Designing a minibinder against a YmaF family protein

Target, a YmaF family protein: MRKRPDVDWSKRPSHAHYFRTRAKEIDGHIHVLEGYSFPNNGSNTDDHTHRIEGLTTIDKDHQHVFNLRTGPPIPIPTGGHYHIFYGETREKDEHRHYFYCRTGNGLGYFPEGF

Starting binder: RFRRVRRELAALVARPDFTVRELERELRRTPGIPSRLIDILSANSELMARSGYSAKDIGLFILQIVFSQ

Structure prediction before any mutation:
């Protein structure tokens, strides 16, 4: 069964977050997790989370899938919010990589002109 | 300057027969949009499609990111 998307484009605000982090080095190689969270209609003051999905960079002829949700919003004193996410990549070739990331600020609280 | 481009791309996404590849192609032809950003969004869009997001949802997401830079 497929869950409905977290975003309703008729609602405001709608936003997403950039993320980039290096997974912990193991066996002489590393992977980078980078992308944008899936969008959400949440705010600084609720408990929304974003879906984080992707494929790491390729190193040593392999890459890992990641698929998880962030924690709740953490307000930034100068405005906006970020999220934290962490976990392990899926096992591949008998190893996993730990990762931890603080996202960038929310993007997209517009858009006049969609 | 971006206002005109944004309106043109928004109109593209509004079409009933819109595809994400079509938007990606137009973004790569648009001066001032980094190729690396488009590469990241292309990978994101594939994953969103697998998660049940429609082409329109993905197109709006891409525009949201591009025009929030």
């Amino acid at each position: 069964m497929r869950k409905r998307p977290d975003v309703d484009w008729s609602k405001r605000p709608s936003h997403a977050h950039y993320f980039r982090t290096r997974a912990k080095e193991i066996d002489g190689h590393i992977h980078v997790l980078e992308g944008y969270s899936f969008p959400n209609n949440g705010s600084n003051t609720d408990d929304h989370t974003h879906r984080i999905e992707g494929l790491t960079t390729i190193d040593k002829d392999h890459q890992h899938v990641f698929n998880l949700r962030t924690g709740p919003p953490i307000p930034i004193p100068t405005g906006g919010h970020y999220h934290i996410f962490y976990g392990e990549t899926r096992e591949k070739d008998e190893h996993r990589h730990y990762f931890y990331c603080r996202t960038g600020n929310g993007l997209g609280y517009f858009p006049e002109g969609f | 300057r971006f206002r005109r481009v944004r309106r043109e791309l928004a109109a593209l996404v509004a079409r009933p027969d819109f595809t994400v590849r079509e938007l990606e192609r137009e973004l790569r032809r648009t001066p001032g949009i980094p190729s690396r950003l488009i590469d990241i969004l292309s990978a994101n869009s594939e994953l969103m499609a697998r998660s049940g997001y429609s082409a329109k949802d993905i197109g709006l997401f891409i525009l949201q990111i591009v025009f929030s830079q």

Every structure and binding outcome here comes from a computed prediction of the interface, not from measurement.

Variant 1. The binder takes N44Q+L63Y. N44, on helix 3, hydrogen-bonds to the backbone of target Y36, and L63, on helix 4, rests against target F114. The predicted result is about level with the starting binder, which remains the working design. Q44 keeps the backbone bond, while Y63 only grazes target E112, and binder S51 loses its hydrogen bond to target E53. The mutations may both be neutral, or their effects may cancel.

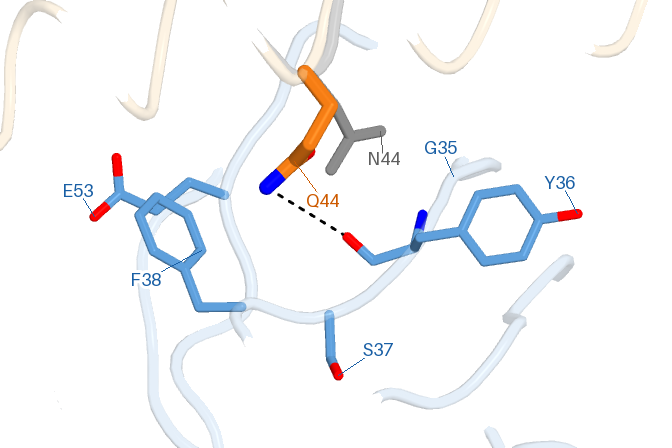
N44Q, with the old side chain in gray, the new one in orange, and target residues including Y36 and F38 in blue. Dashes in these pictures mark polar contacts in a single prediction; the text goes by what most predictions agree on, which may be fewer bonds.

Variant 2. The mutations are L37Q+A43R, both on helix 3. L37 lies against target Y36, and A43 has no lasting contact. Set against the working design, the variant is predicted to bind tighter, and both mutations carry forward. Q37 hydrogen-bonds to target Y36, R43 brushes target E34, and binder Q64 gains a bond to the backbone of target G108. The new hydrogen bonds may help, as may a positive charge near the glutamate, but their shares cannot be separated.

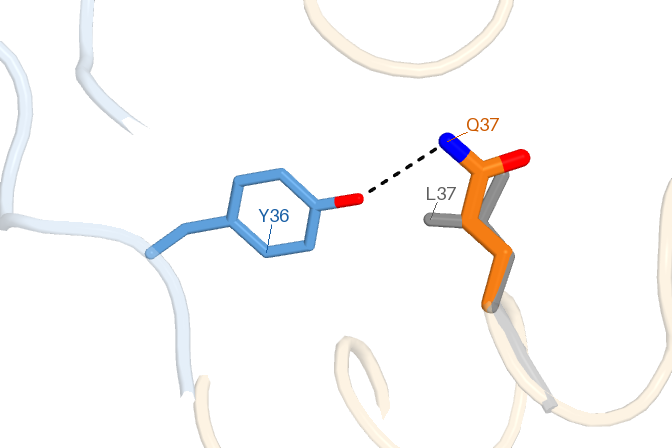
L37Q beside target Y36.

Variant 3. Q37Y+I40E replaces that glutamine along with I40, which covers target strand residues E34, G35 and Y36. Predicted binding moves sharply downward, and the pair is dropped. Y37 hardly reaches target Y36, and E40 puts a negative charge close to target E34. Charge repulsion, lost nonpolar packing and the missing hydrogen bond could all contribute.

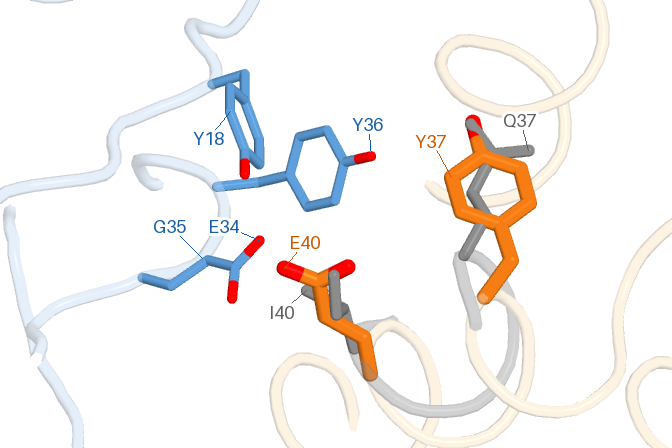
Q37Y+I40E with target Y18, E34, G35 and Y36.

Variant 4. In N44L+L63G, the outgoing N44 touches target Y36 and bonds to its backbone, while L63 contacts target F114. The pair is likely a setback for binding and is not kept. L44 sits against target Y36 and F38, but its side chain cannot hydrogen-bond. G63 scarcely meets target F114, which binder F67 now contacts. The cost may come from losing the amide at 44, from placing flexible glycine in a helix, or from both.

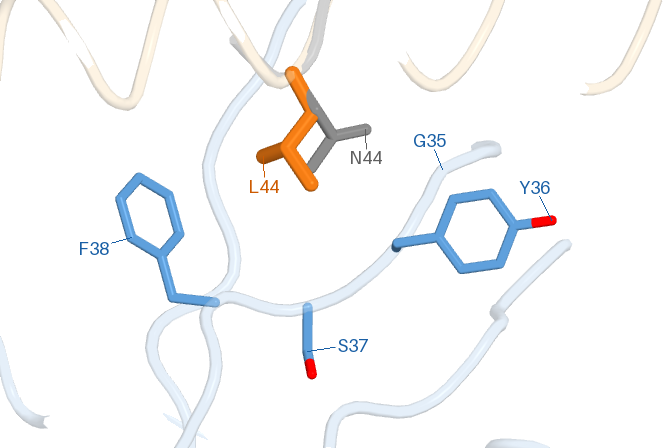
N44L with target G35, Y36, S37 and F38.

Variant 5. N44Q returns alone, replacing the asparagine bonded to the backbone of target Y36. It enters as a predicted improvement and joins the working design. Q44 now leans on target F38 without the backbone bond, and a few contacts elsewhere lapse. The longer side chain may suit this spot by reaching the aromatic ring while staying polar and uncharged. In variant 1, either L63Y or the different background may have hidden the benefit.

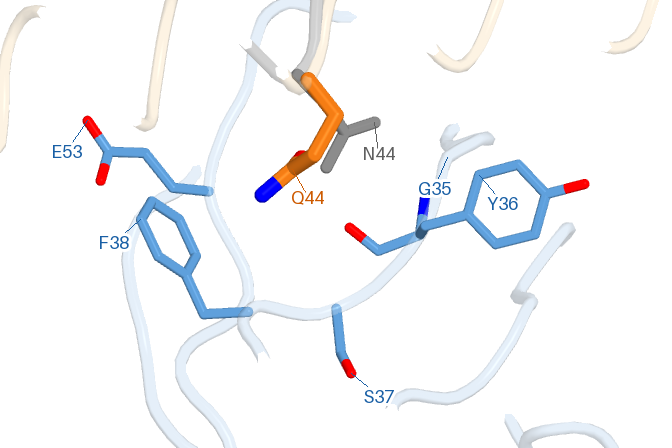
N44Q among target Y36, S37, F38 and E53.

Variant 6. Q37A trims the binder side chain that hydrogen-bonds to target Y36. Compared with the working design, the variant is predicted to bind more weakly, so Q37 stays. A37 makes no stable contact, and a new bond from binder Q69 to target Y36 apparently does not compensate. This single mutation supports a contribution from the glutamine, probably through its hold on the tyrosine.

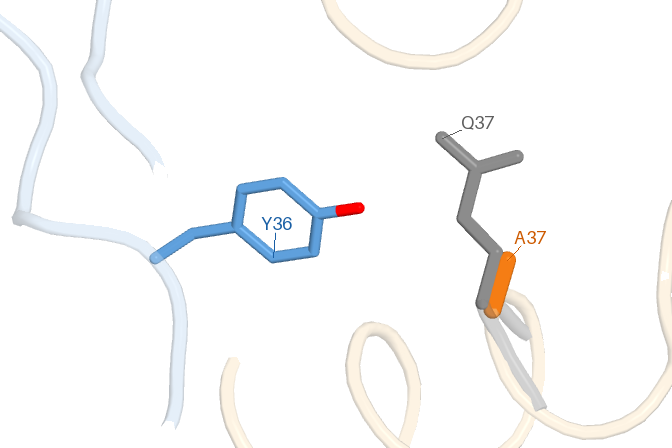
Q37A beside target Y36.

Variant 7. S51A+Q64M replaces two polar binder residues. S51 currently hydrogen-bonds to target R51, while Q64 bonds to target S14 and touches target W9, G108 and Y109. Predicted binding shows no clear direction, and the working design stands. A51 meets target F38, and M64 lies among target W9, S14, H15 and G108. Nonpolar packing may roughly repay the lost hydrogen bonds.

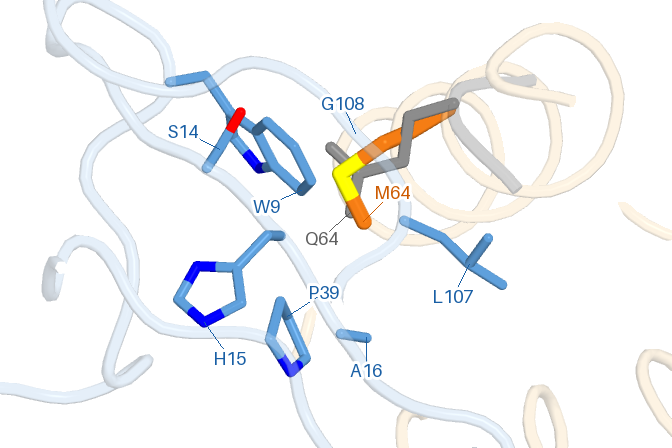
Q64M with target residues including W9, S14, H15 and G108.

Variant 8. Next is I40Q+L60K. I40 covers target E34, G35 and Y36, and L60, on helix 4, contacts target W9 and F114. The pair is likely a wash and is not adopted. Q40 stays against target E34 and Y36 and hydrogen-bonds to the glutamate, while K60 keeps both aromatic partners. A neutral amide presumably avoids the repulsion that E40 faced, and lysine's carbon chain can stand in for leucine.

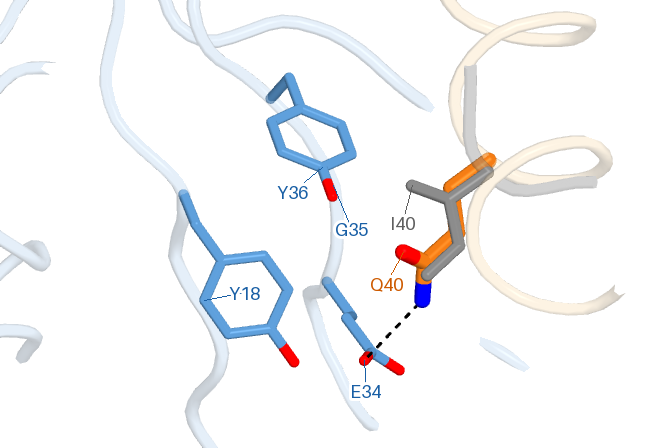
I40Q with target Y18, E34, G35 and Y36.

Variant 9. Q44K puts a positive charge where the binder's glutamine rests on target F38. The prediction is a large regression from the working design, which keeps Q44. K44 touches target F38 and bonds to the backbone of target Y36, but the binder shifts on the target. Binder I40 loses target E34, and binder S68 loses its bond to the backbone of target G108. The lysine's own contacts look reasonable, so the trouble may be that its charge or length does not fit the original placement.

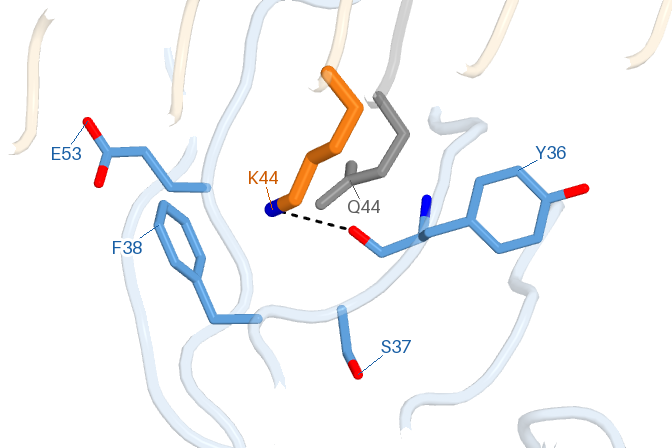
Q44K with target Y36, S37, F38 and E53.

Variant 10. The binder takes R50L+Y53L. R50, on helix 3, has no regular partner, whereas loop residue Y53 nestles among target P5, V7, F38 and P39 and bonds to the backbone of target D6. Versus the working design, the variant is expected to bind far more weakly, and it is discarded. L53 retains only target P5, and L50 makes no steady contact. Losing the tyrosine's ring and hydrogen bond is the likeliest cause, although R50L is not tested separately.

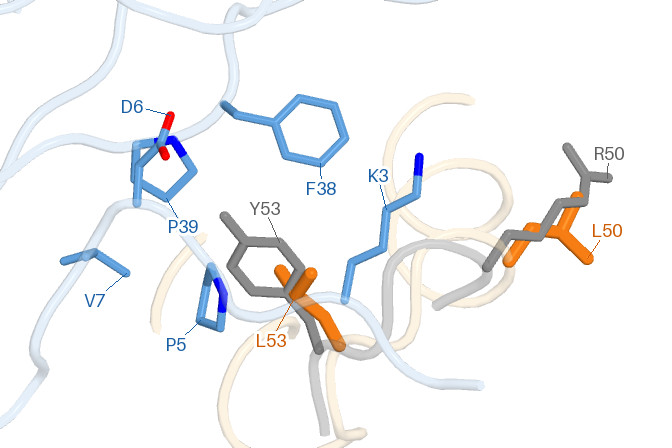
R50L+Y53L with target residues including P5, D6, F38 and P39.

Variant 11. A10Q+L60Y changes helix 1 residue A10, now without a steady contact, and L60, which lies against target W9 and F114. Computed binding stays about level, so neither mutation carries forward. Q10 reaches target F114, and Y60 keeps the leucine's partners. Extra contact with the target's last residue seems to add little, perhaps because chain ends tend to be mobile.

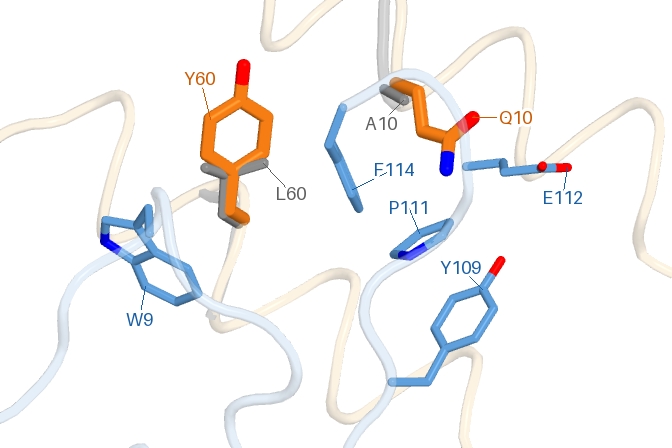
A10Q+L60Y with target residues including W9 and F114.

Variant 12. R7M+L63I alters binder helices 1 and 4 at positions that make no lasting target contact in the working design. The pair likely makes little difference to binding and is left out. M7 remains unengaged, and I63 only skims target F114. An almost unchanged interface fits that result.

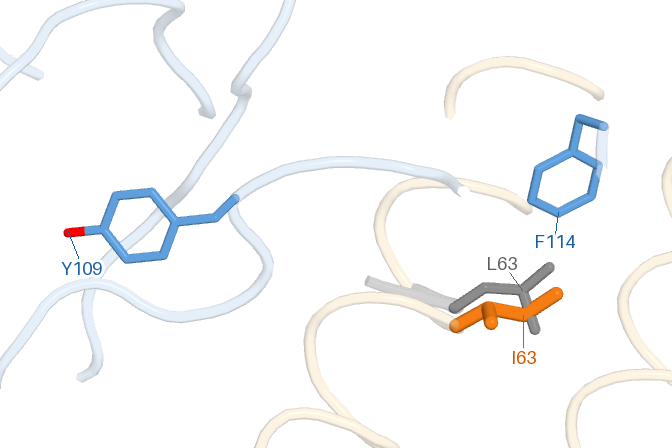
L63I with target Y109 and F114.

Variant 13. I40L+D57E makes two conservative swaps. I40 spans target E34, G35 and Y36, while D57, on helix 4, touches and hydrogen-bonds to target W9. The variant is a predicted improvement and becomes the working design. L40 holds target E34 and Y36, and E57 keeps both interactions with the tryptophan. Binder Q37 now also presses against target Y36, though binder Q64 loses some packing. A better fit around either aromatic residue is plausible, but neither mutation can take the credit alone.

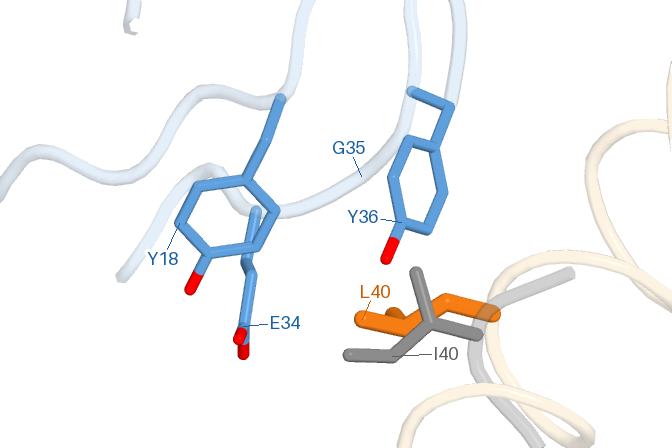
I40L with target Y18, E34, G35 and Y36.

Variant 14. L60R replaces a binder leucine whose only steady partner is now target W9. The variant and the working design are predicted to bind about equally, so L60 stays. R60 rests against the same tryptophan. As with lysine and tyrosine, enough carbon surface to meet the ring may be all this position needs.

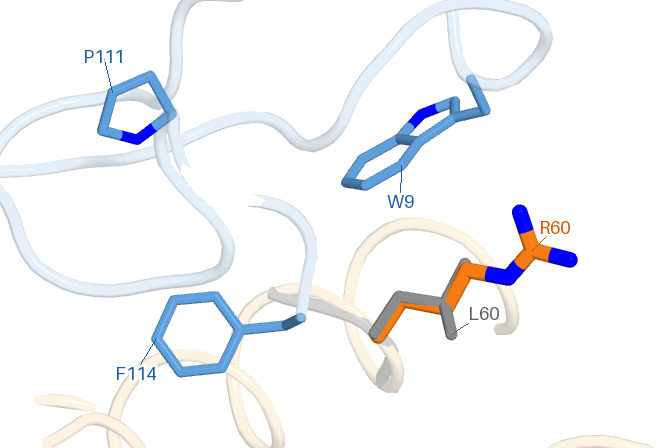
L60R with target W9, P111 and F114.

Variant 15. L60R+L63K puts two positive charges on helix 4, where L60 touches target W9 and L63 has no stable partner. Predicted binding heads downward, and the pair is set aside. R60 still meets the tryptophan, and K63 engages nothing steadily, so the contacts do not explain the drop. Since L60R alone is neutral, suspicion falls on L63K or the combination, possibly through repulsion between charges a helical turn apart.

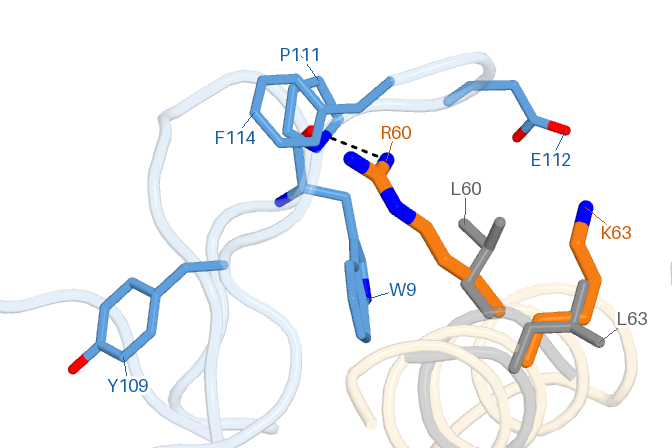
L60R+L63K with target residues including W9, E112 and F114.

Variant 16. The mutations are L63V+I65K. L63 has no steady contact, while I65, also on helix 4, lies against target Y36 and L107. This is likely a step back for binding, and the working design is retained. K65 keeps both partners and adds target A16, but binder Q37 loses its packing against target Y36, and binder Q64 its bond to target S14. Placing a charge among these largely nonpolar residues is probably costly, and valine's low helix propensity may add to that.

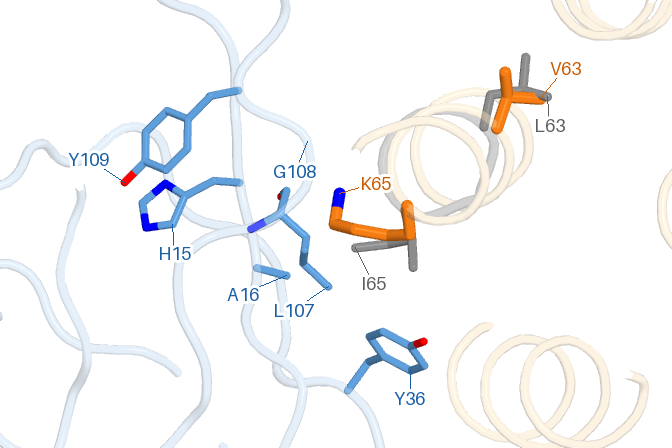
L63V+I65K with target residues including A16, Y36 and L107.

Variant 17. S42R+L60R changes S42, a helix 3 residue with no regular target partner, and L60, which contacts target W9. The prediction is essentially no change from the working design, and neither mutation is kept. R42 finds no partner, and R60 now lies against target F114 in place of W9. Two added positive charges are tolerated here, suggesting that net charge alone does not account for variant 15.

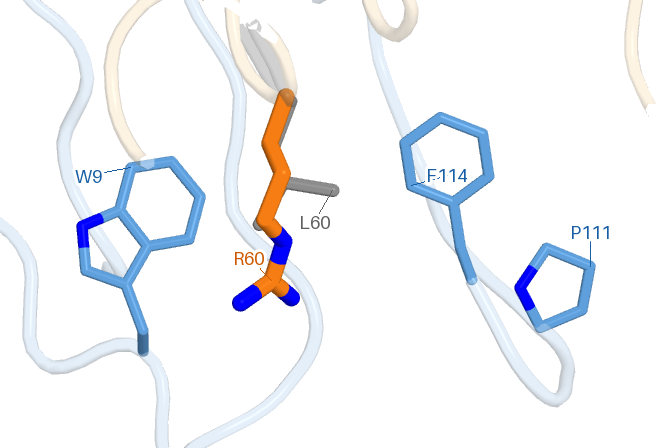
L60R alongside target W9, P111 and F114.

Variant 18. L40Y+F67Y introduces two tyrosines. L40 sits against target E34 and Y36, and F67, on helix 4, has no lasting contact. Relative to the working design, the variant is predicted to bind more weakly and is not adopted. Y40 covers target E34, G35 and Y36 and hydrogen-bonds to the glutamate, while Y67 stays unengaged. However, binder Q37 loses its packing against target Y36, and binder R36 comes near the like-charged target R20. The bulky ring at 40 may unsettle its neighbours, though an effect of F67Y cannot be excluded.

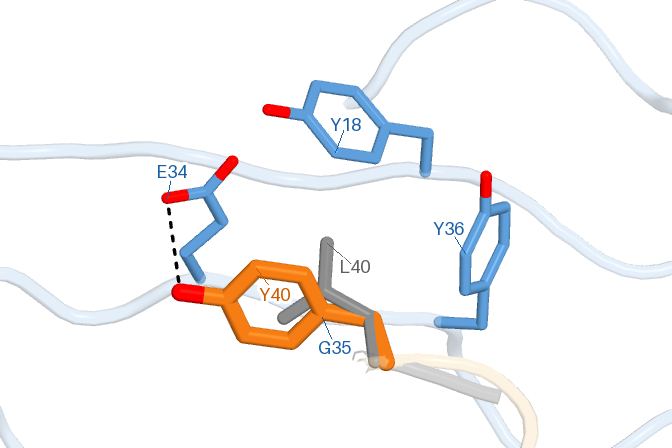
L40Y with target Y18, E34, G35 and Y36.

The best design overall is variant 13, carrying L37Q+I40L+A43R+N44Q+D57E. It is predicted to bind far better than the starting binder, and its interface is modelled with confidence.

Final binder: RFRRVRRELAALVARPDFTVRELERELRRTPGIPSRQIDLLSRQSELMARSGYSAKEIGLFILQIVFSQ

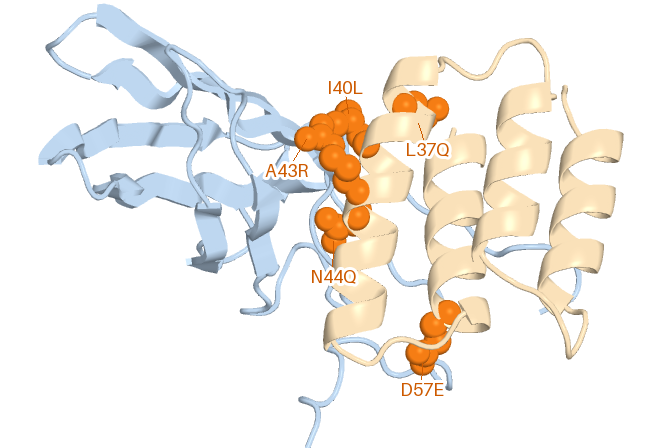
The final complex, with the target in pale blue, the binder in pale orange, and side chains that differ from the start as orange spheres.

The predictions favor a binder that covers target Y36, F38 and P39 with nonpolar side chains and neutral amides. On binder helix 3, Q37 hydrogen-bonds to target Y36, L40 and L41 lie against it, and Q44 spans target Y36 and F38. The two glutamines have the most direct support: in single mutations, glutamine outperforms alanine at 37, and both asparagine and lysine at 44. Binder position 40 appears to suit a medium-sized, uncharged side chain.

Binder L47, M48 and Y53 extend the cover over target F38, with the tyrosine also bonding to the backbone of target D6, and binder R36 forms a salt bridge with target E34. Further along the binder, E57 hydrogen-bonds to target W9, I65 supplies a nonpolar surface for target Y36 and L107, and S68 bonds to the backbone of target G108. The roles of binder R36, L41, L47, M48 and S68 rest on modelled contacts alone. Binder position 60 accepts a range of sizeable side chains, and 51 and 64 tolerate a joint nonpolar swap.

The predictions argue against lysine at binder position 44 and alanine at 37. With less certainty, because the mutations come in pairs, they also disfavor an acid or a bulky ring at 40, tyrosine at 37, leucine in place of Y53, glycine or lysine at 63, and lysine at 65. Extra contacts alone do not ensure better predicted binding, so a new side chain is best judged together with what its neighbours keep or lose.